Mutating a nanobody against a Campylobacter DUF1722 protein

The target is a DUF1722 domain-containing protein from Campylobacter sputorum, possibly just one domain of it: MNVLKPLLNSSKHIWGYFKKQAKSNEKNKFFFLLSEYKLSKIHNIEIFCFLEQLLIMYPNEYLQNTSIFDYYKKINKRDFGTKS

The starting nanobody, numbered sequentially along its chain like the target: QVQLQESGGGLVQPGGSLRLSCAASGDISNLDIFGWYRQAPGHQRELVAVKDDDDDIYYTESVKGRFTISRDNARKMVYLQMNSLKPEDTAVYYCNASGDDDGGGGYDFKEYWGQGTQVTVSS

Modelled complex:
């Protein structure tokens, strides 16, 4: 029931899996997106989409075998709705 | 509960220098990203510099080579050394600290802001 809760709002924790492999421009993008989220200029879906792209470039078995990105996308679709 | 308090702002002429300080109080053991933001009149708040606990540092382009972020973990202090100041650096500067809330196995994001310190660069 609550198995997926631990990582839903902590993009920083997921970033930790890529931190040592990421190139300078990828680190810069993460810090920029995190800052935009802190400033309420974006929703955290943009951070998780970026992290999902990193997972393609830097495969990680733990992250590939969890449904955290799928659950996160489902929640954010409900939050965003179809309005803009 | 964490509180952040900035100091060191003031009026300075173009080309001058200021050192901003951010004192943290409370339990900061789970906070690992510290940074400085600024807000100029009529503009949205923007990132200036951020430093994490692995010594990765990011600066916004307009301050690279002029500003330096640093930490003193023993004193719970974060600093921003600002050199070669320009009128466009005029803003309220805010300290920010963030990290994971792992005190119970949770993964909530914790974030704290200071109240800000005014920096004015004018001749």
């Amino acid at each position: 029931m609550n198995v997926l809760k631990p990582l839903l709002n902590s993009s920083k924790h997921i970033w930790g899996y890529f931190k040592k492999q990421a190139k300078s421009n990828e680190k810069n993008k993460f810090f920029f997106l995190l800052s935009e989220y802190k400033l309420s200029k974006i929703h955290n879906i943009e951070i998780f989409c970026f992290l999902e792209q990193l997972l393609i470039m830097y495969p990680n078995e733990y992250l590939q075998n969890t449904s955290i990105f799928d659950y996160y996308k489902k929640i954010n679709k409900r939050d965003f709705g179809t309005k803009s | 509960q964490v509180q952040l308090q900035e100091s060191g702002g003031g009026l300075v002429q173009p080309g001058g220098s200021l050192r901003l300080s951010c004192a943290a109080s409370g339990d900061i053991s789970n906070l690992d990203i510290f940074g400085w933001y600024r807000q100029a009149p009529g503009h949205q708040r923007e990132l200036v510099a951020v430093k994490d606990d692995d010594d990765d540092i990011y600066y916004t382009e307009s301050v690279k080579g002029r500003f330096t972020i640093s930490r003193d973990n023993a004193r719970k202090m974060v600093y921003l050394q600002m050199n070669s100041l320009k009128p466009e650096d005029t803003a309220v500067y805010y300290c920010n600290a963030s990290g994971d809330d792992d005190g119970g196995g949770g993964y909530d994001f914790k974030e704290y802001w200071g109240q800000g310190t005014q920096v004015t660069v004018s001749s």

All structures and outcomes described here are a model's predictions, and none has been measured.

The first mutant combines D56E in the binder's CDR2 with Y107W in CDR3. D56 forms a salt bridge with the target's K27 and rests against its F31, while Y107 lies against the target's P6 and L7. In this variant, binding is predicted to be weaker than in the starting design. The model cannot place it with confidence, so there are no new contacts to read. Both side chains grow, and either might fit poorly. The starting design remains the running best.

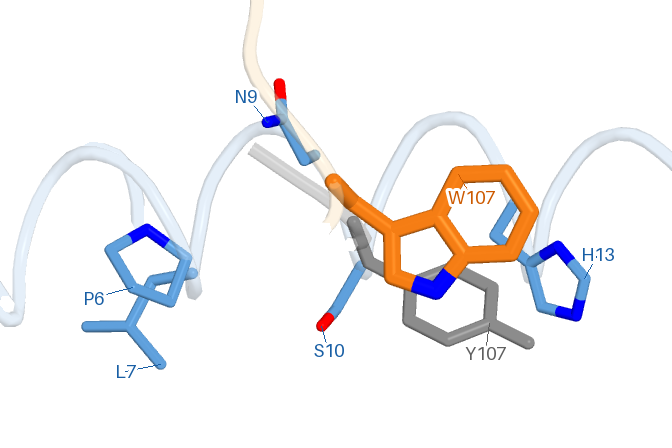
Y107W beside target residues P6, L7, N9, S10 and H13, with the old side chain in gray, the new one in orange and the target's residues in blue. Each close-up shows one of several predicted models, with close polar atoms joined by dashes; a bond that most other predictions lack is treated as absent in the text.

Next is S98D, in CDR3, where the serine hydrogen-bonds to the target's K38. For this variant, the predicted affinity improves. D98 forms salt bridges with both K12 and K38 of the target, and a negative charge between these lysines probably outweighs the contacts lost elsewhere, including the hydrogen bond from binder Y37 to target S35. S98D is carried forward into the running best.

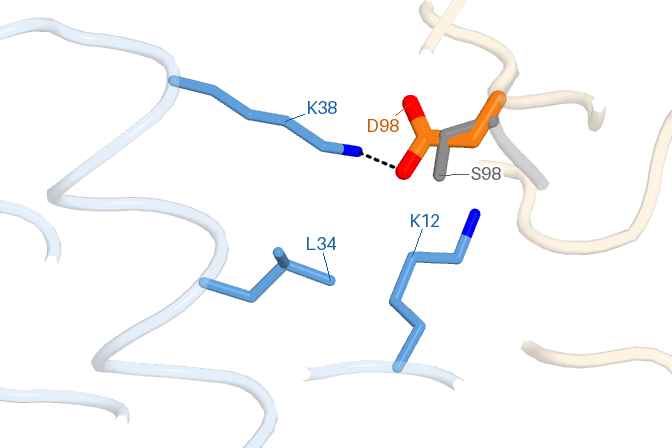
S98D with target residues K12, L34 and K38.

N96A and G106H both fall in CDR3. N96 hydrogen-bonds to target K38, and G106 only grazes target N9. If this pair is tested, it is expected to come out behind the running best. A96 hardly reaches K38, H106 finds no lasting partner, and the binder's D98 sits closer against K38 but loses its bridge to K12. A weakened polar network around these lysines is a plausible cause, though the mutations cannot be separated. Neither is kept.

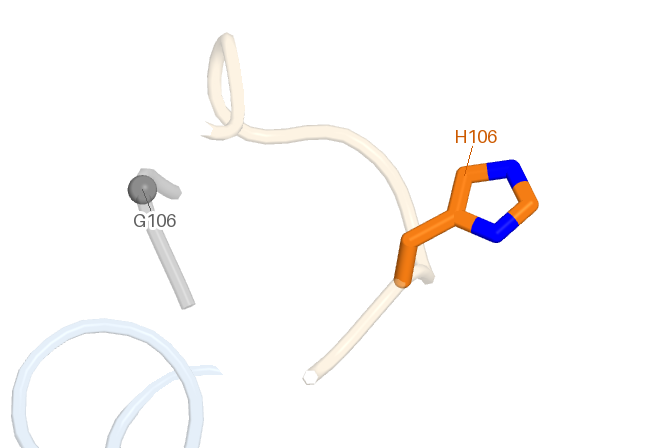
G106H, with the old binder laid onto the new pose and no target residue near enough to draw.

D56Q alone replaces the acid that pairs with target K27 and leans on target F31. In this variant, the modelled binding is weaker than in the running best. Q56 still touches both residues, but offers K27 a neutral hydrogen bond in place of a salt bridge. This suggests that the charge matters, and D56 stays.

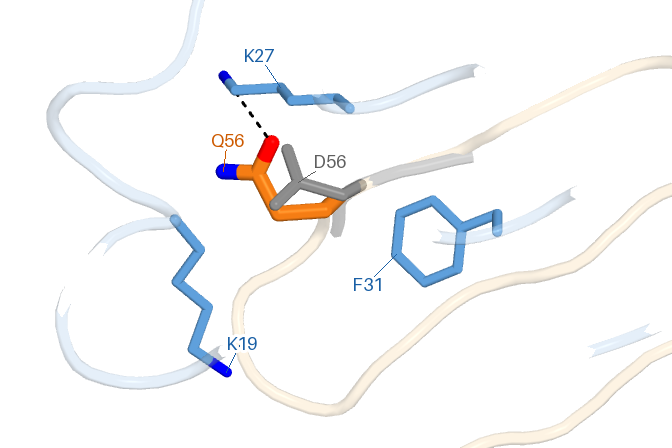
D56Q with target residues K19, K27 and F31.

The next mutant carries D52F and Y107F. D52, in CDR2, bridges to target K19 and touches F31, while Y107 now just brushes target K5, P6 and N9. For this variant, the predicted affinity declines sharply, and the mutant is dropped. No reliable binding arrangement emerges. Replacing a lysine's acidic partner with a bulky ring seems more disruptive than removing a loosely placed hydroxyl, but that is only an inference.

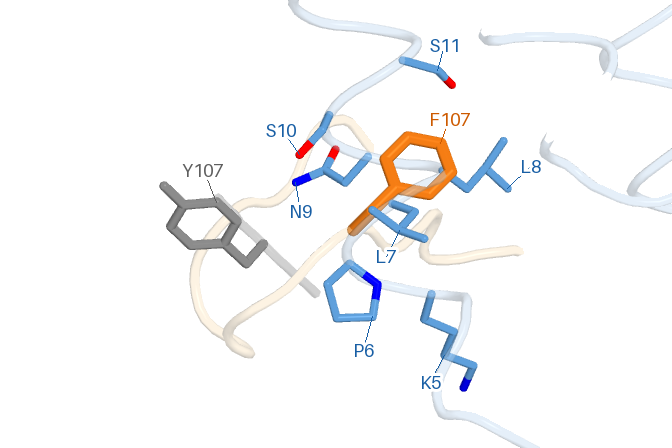
Y107F, with the variant laid onto the earlier design's pose, beside target residues K5 through S11.

D56I and Y107I put isoleucine in place of the acid paired with target K27 and the tyrosine skimming target K5, P6 and N9. This pair is expected to finish behind the running best. I56 nestles against target K19, K27 and F31 but cannot form a salt bridge, I107 only grazes N9, and the binder's W113 loses touch with target L39. Nonpolar contact apparently does not make up for the missing charge. Both mutations are set aside.

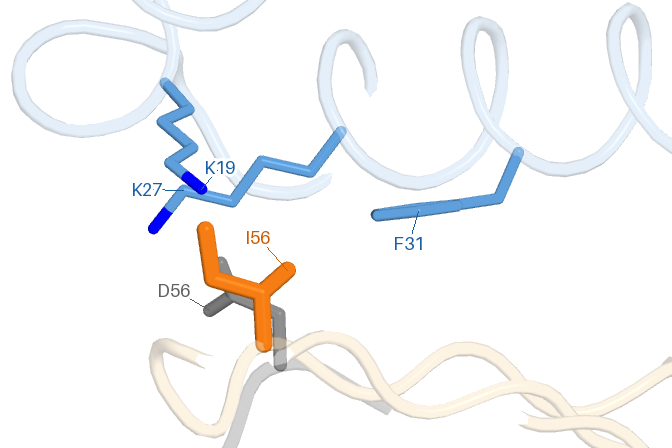
D56I with target residues K19, K27 and F31.

D56G comes with F109L. The first removes the side chain facing target K27 and F31, and the second shrinks a CDR3 residue lying against target L8, N9 and K12. In this variant, binding is computed to be weaker than in the running best. G56 keeps only a faint touch on F31, L109 moves to the target's Y37, and the binder's D52 loses its bridge to K19. The lost charge pairs in CDR2 could explain the result, so it says little about leucine at 109. Neither change is retained.

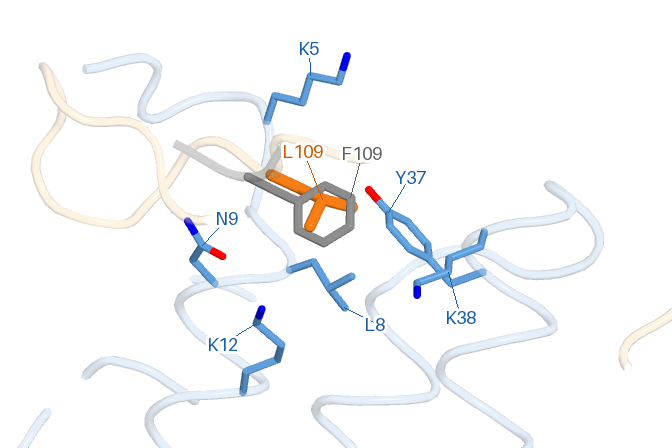
F109L with target residues K5, L8, N9, K12, Y37 and K38.

Y107D alone swaps the ring that brushes target K5, P6 and N9 for a small acid. For this variant, the predicted affinity holds about steady. D107 makes the same glancing contacts, suggesting that the side chain contributes little in this arrangement of the loop. The running best keeps Y107.

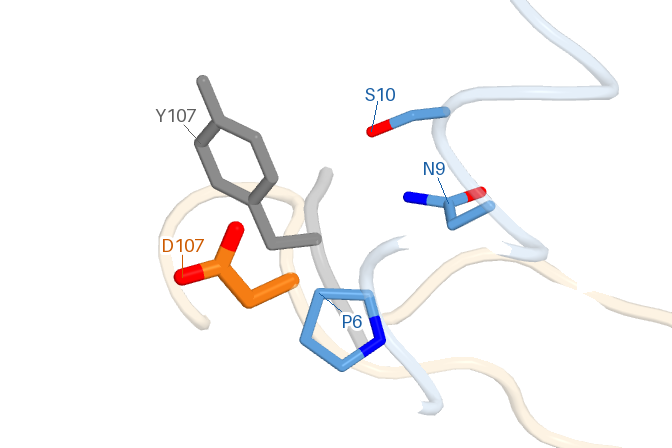
Y107D with target residues P6, N9 and S10.

I57L alters a CDR2 residue that only just reaches target N28. This mutant is expected to come out about level with the running best. L57 is equally peripheral, so a swap between similar nonpolar side chains probably has little to act on. It is not carried forward.

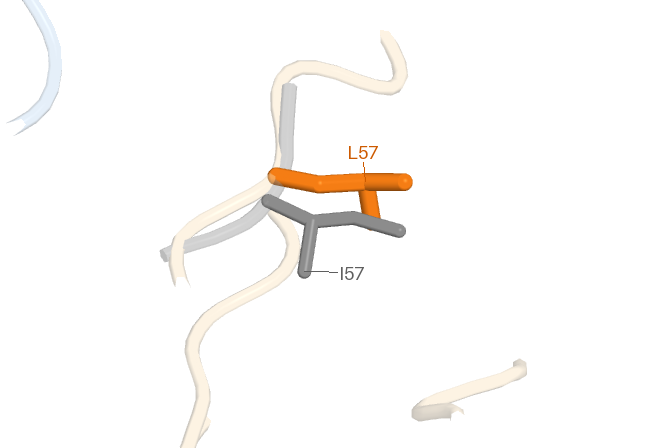
I57L, with no target residue near enough to draw.

D32G and D98E change acids near the same lysine. D32, in CDR1, bridges to target K12, and D98 bridges to both K12 and K38. In this variant, binding is predicted to be far weaker than in the running best, and the model settles on no trustworthy placement. Removing one acid while lengthening the other may disrupt the pairing around K12, though their shares are unknown. Both aspartates stay.

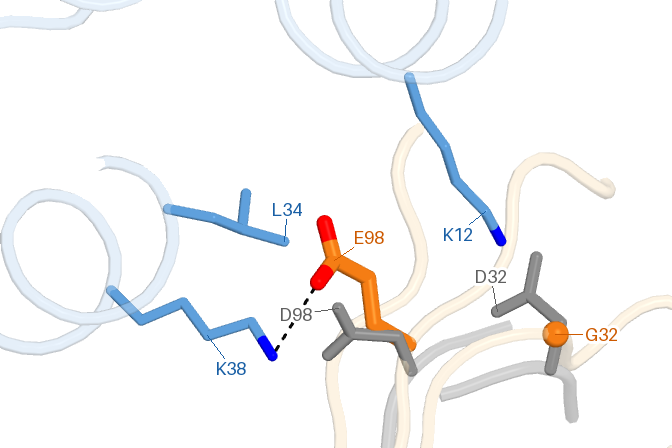
D98E and D32G with target residues K12, L34 and K38.

Y58M and F109D each remove an aromatic ring. Y58, in CDR2, rests on target N28 and F31, and F109 on target L8, N9 and K12. For this variant, the predicted affinity improves. M58 keeps the tyrosine's contacts and also reaches target F32, while D109 sits against N9 and hydrogen-bonds to its backbone. Flexible methionine may fit the phenylalanine patch better, and an acid may suit the lysine-rich surroundings of 109. Neither can take sole credit, and both enter the running best.

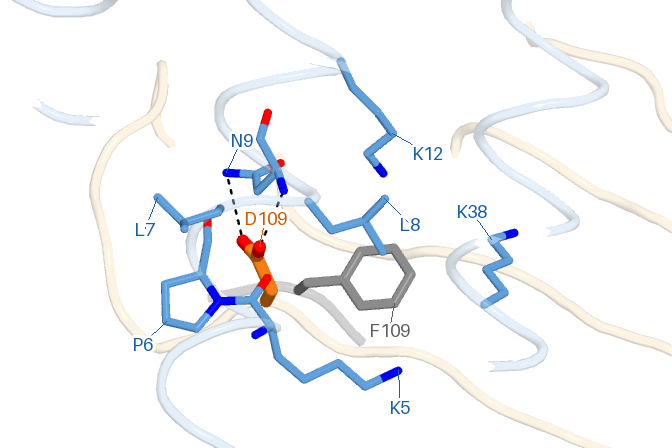
F109D with target residues K5 through N9, K12 and K38.

Y107D returns, this time with K110F. Y107 now lies against target P6, and K110, also in CDR3, has no consistent contact with the target. This pair is expected to come out ahead of the running best, and both mutations are carried forward. F110 lies across target N2, V3 and L4. D107 touches L7, hydrogen-bonds to S10, and makes backbone hydrogen bonds with L8, N9 and S10. The binder's D109 and E111 also gain backbone hydrogen bonds to target K5 and V3, respectively, so CDR3 now pairs with the target's N-terminal strand as in a beta sheet. Since Y107D was neutral in an earlier background, F110 may be what steadies this pairing.

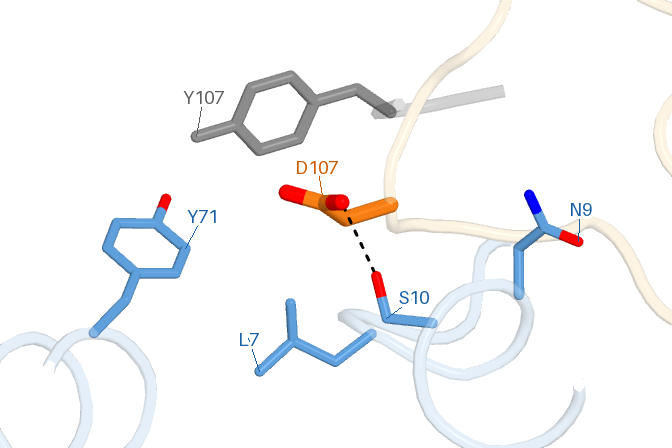
Y107D, with the old binder laid onto the new pose, beside target residues L7, N9, S10 and Y71.

F110R replaces only the ring covering target N2, V3 and L4. In this variant, the modelled binding is weaker than in the running best. R110 makes no lasting contact, and the backbone bonds from binder D109 and E111 to the target strand disappear. This supports the idea that a nonpolar side chain at 110 holds the strands together. F110 stays.

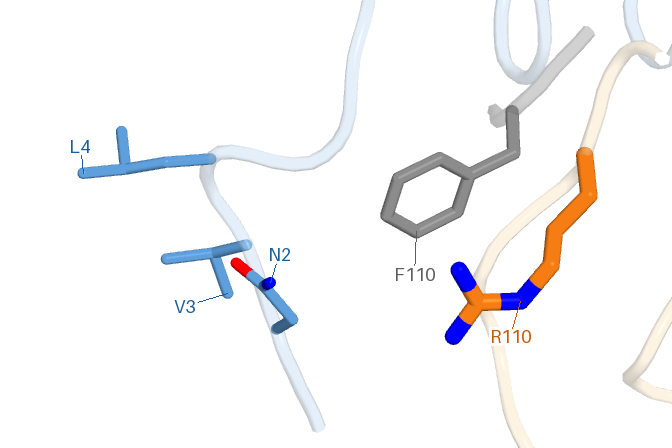
F110R with target residues N2, V3 and L4.

D52S is paired with D108L. D52 bridges to target K19 and touches F31, while D108, in CDR3, lies against target L4 and P6 and hydrogen-bonds to the backbone of L7. For this variant, the predicted affinity declines. Both new residues keep the close packing but lose the polar interaction, and the binder's F110 slips off target N2 and V3. Either the missing salt bridge or a loosened CDR3 could be responsible, and the mutant is dropped.

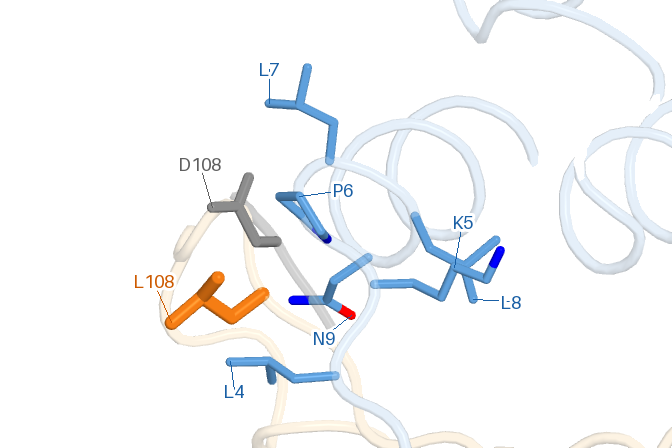
D108L with target residues L4 through N9.

D56E now appears with D109R. D56 pairs with target K27 beside F31. In the running best, D109 bridges to target K12, touches L8 and N9, and shares a backbone hydrogen bond with K5. This pair is expected to fall far behind the running best. E56 preserves the aspartate's contacts, but R109 has no steady partner, binder F110 leaves target N2 and V3, and binder M58 leaves F32. A positive charge placed near K12 is the likelier culprit, although it is not tested alone. Neither mutation is kept.

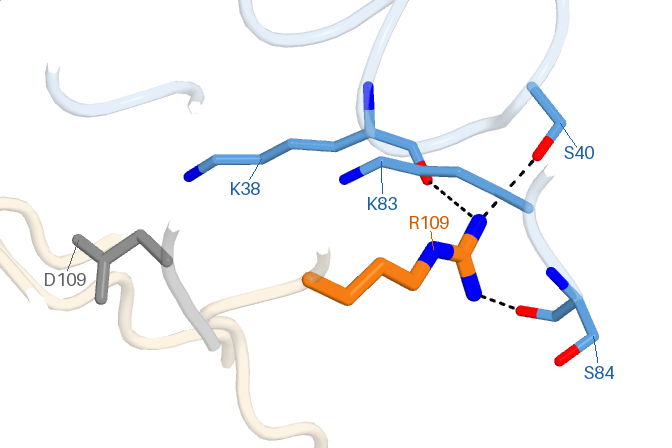
D109R, with the old binder laid onto the new pose, beside target residues K38, S40, K83 and S84.

The next mutant has D52E and E111M. D52 contacts target K19 and F31, while E111, in CDR3, lies against target V3, K5 and K38 and bonds to the backbone of V3. In this variant, binding is predicted to be weaker than in the running best. E52 keeps its salt bridge, but the binder shifts, M111 touches only K38, and binder D109 loses its backbone bond to K5. Losing an acid near K5 and K38 may undo the strand pairing, though the longer E52 could also drive the shift. The running best is unchanged.

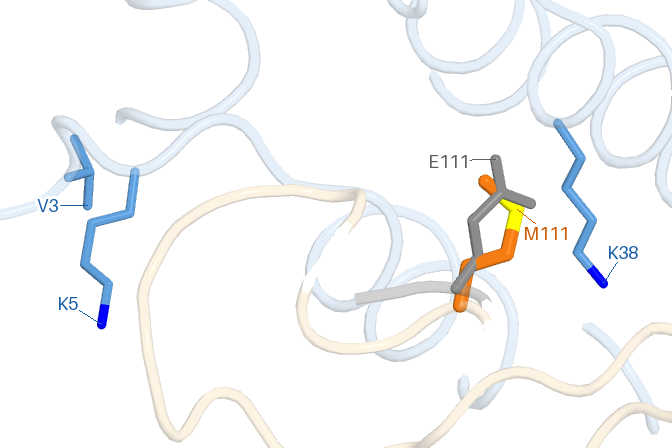
E111M with target residues V3, K5 and K38.

D107Y and F110L revisit CDR3, where D107 engages target L7 through S10 and F110 covers target N2 through L4. For this variant, the predicted affinity stays about the same. Y107 has no persistent contact and L110 touches only L4, so the contacts do not explain the tie. Leucine may supply enough nonpolar surface at 110, and the bonds at 107 may be dispensable. The running best keeps D107 and F110.

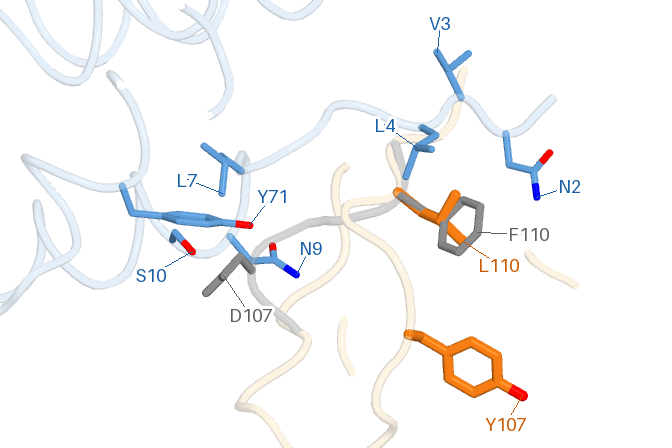
F110L and D107Y with target residues N2, V3, L4, L7, N9, S10 and Y71.

D56N and D109Y neutralize the acids paired with target K27 and K12, respectively. This mutant is expected to land far behind the running best. N56 offers K27 a hydrogen bond instead of a salt bridge, and Y109 touches target L8 and N9 but loses both the bridge to K12 and the backbone bond to K5. The binder's D52 also loses its bridge to K19. Giving up charge pairs in both loops probably explains the size of the drop, and both mutations are discarded.

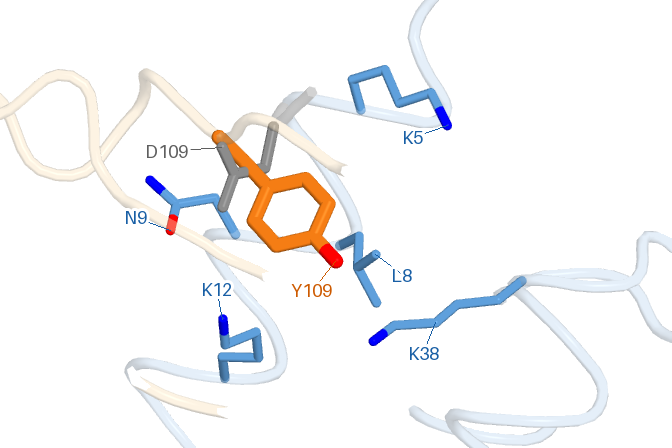
D109Y with target residues K5, L8, N9, K12 and K38.

F110D puts an acid in place of the ring lying over target N2, V3 and L4. In this variant, the computed binding is weaker than in the running best. D110 finds no stable partner, and the backbone bonds from binder D109 and E111 vanish, as they do with arginine. A salt bridge gained between binder D53 and target K19 does not compensate. Position 110 seems to need nonpolar character rather than charge of either sign, so F110 stays.

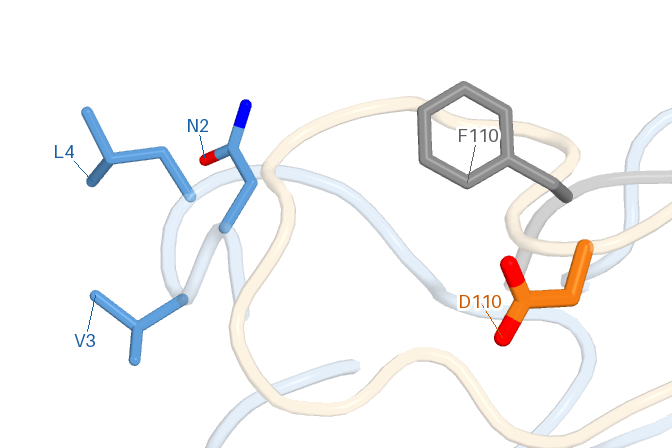
F110D with target residues N2, V3 and L4.

The best design overall carries Y58M, S98D, Y107D, F109D and K110F. Its interface is modelled with confidence, and it is predicted to bind far better than the starting nanobody.

Its sequence is: QVQLQESGGGLVQPGGSLRLSCAASGDISNLDIFGWYRQAPGHQRELVAVKDDDDDIMYTESVKGRFTISRDNARKMVYLQMNSLKPEDTAVYYCNADGDDDGGGGDDDFEYWGQGTQVTVSS

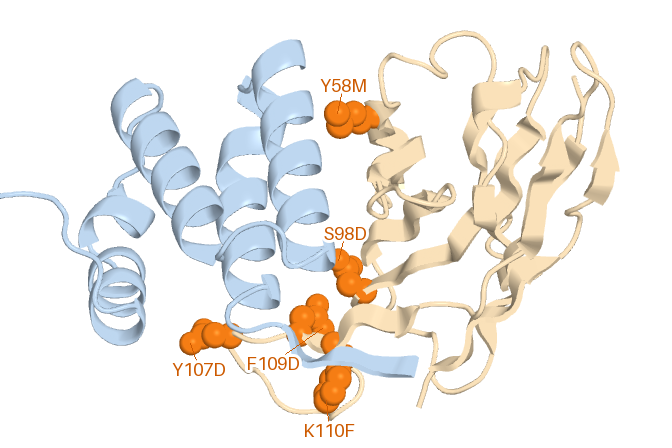
The whole final complex, with the target in pale blue, the binder in pale orange and the side chains that differ from the start as orange spheres.

Against this target, the predictions favor acids placed to meet its lysines. The binder's D32, D98 and D109 gather around target K12, with D98, N96 and E111 at K38, while D52 and D54 meet K19 and D56 meets K27. The clearest evidence is for aspartate at 98 and 56, where single mutations isolate the effect.

The predictions also favor a CDR3 that runs along the target's N-terminal strand, held by backbone hydrogen bonds from binder residues 109, 111 and 113. This calls for a nonpolar side chain at 110, with phenylalanine best supported and leucine apparently tolerated. Elsewhere, binder V50 and M58 supply nonpolar contact with target F31, M58 also reaches F32, and the framework's Y37, R45, L47 and W113 cover target S35 and L39, although of these only position 58 is varied. Positions 57 and 107 appear more forgiving.

The models argue against either charge at 110, against neutralizing 56 and, less directly, against a positive charge at 109 or removing the acids at 32, 52, 108 and 111. Even lengthening an aspartate to glutamate calls for caution, since every mutant that includes such a change is predicted to bind less well, though always alongside another mutation.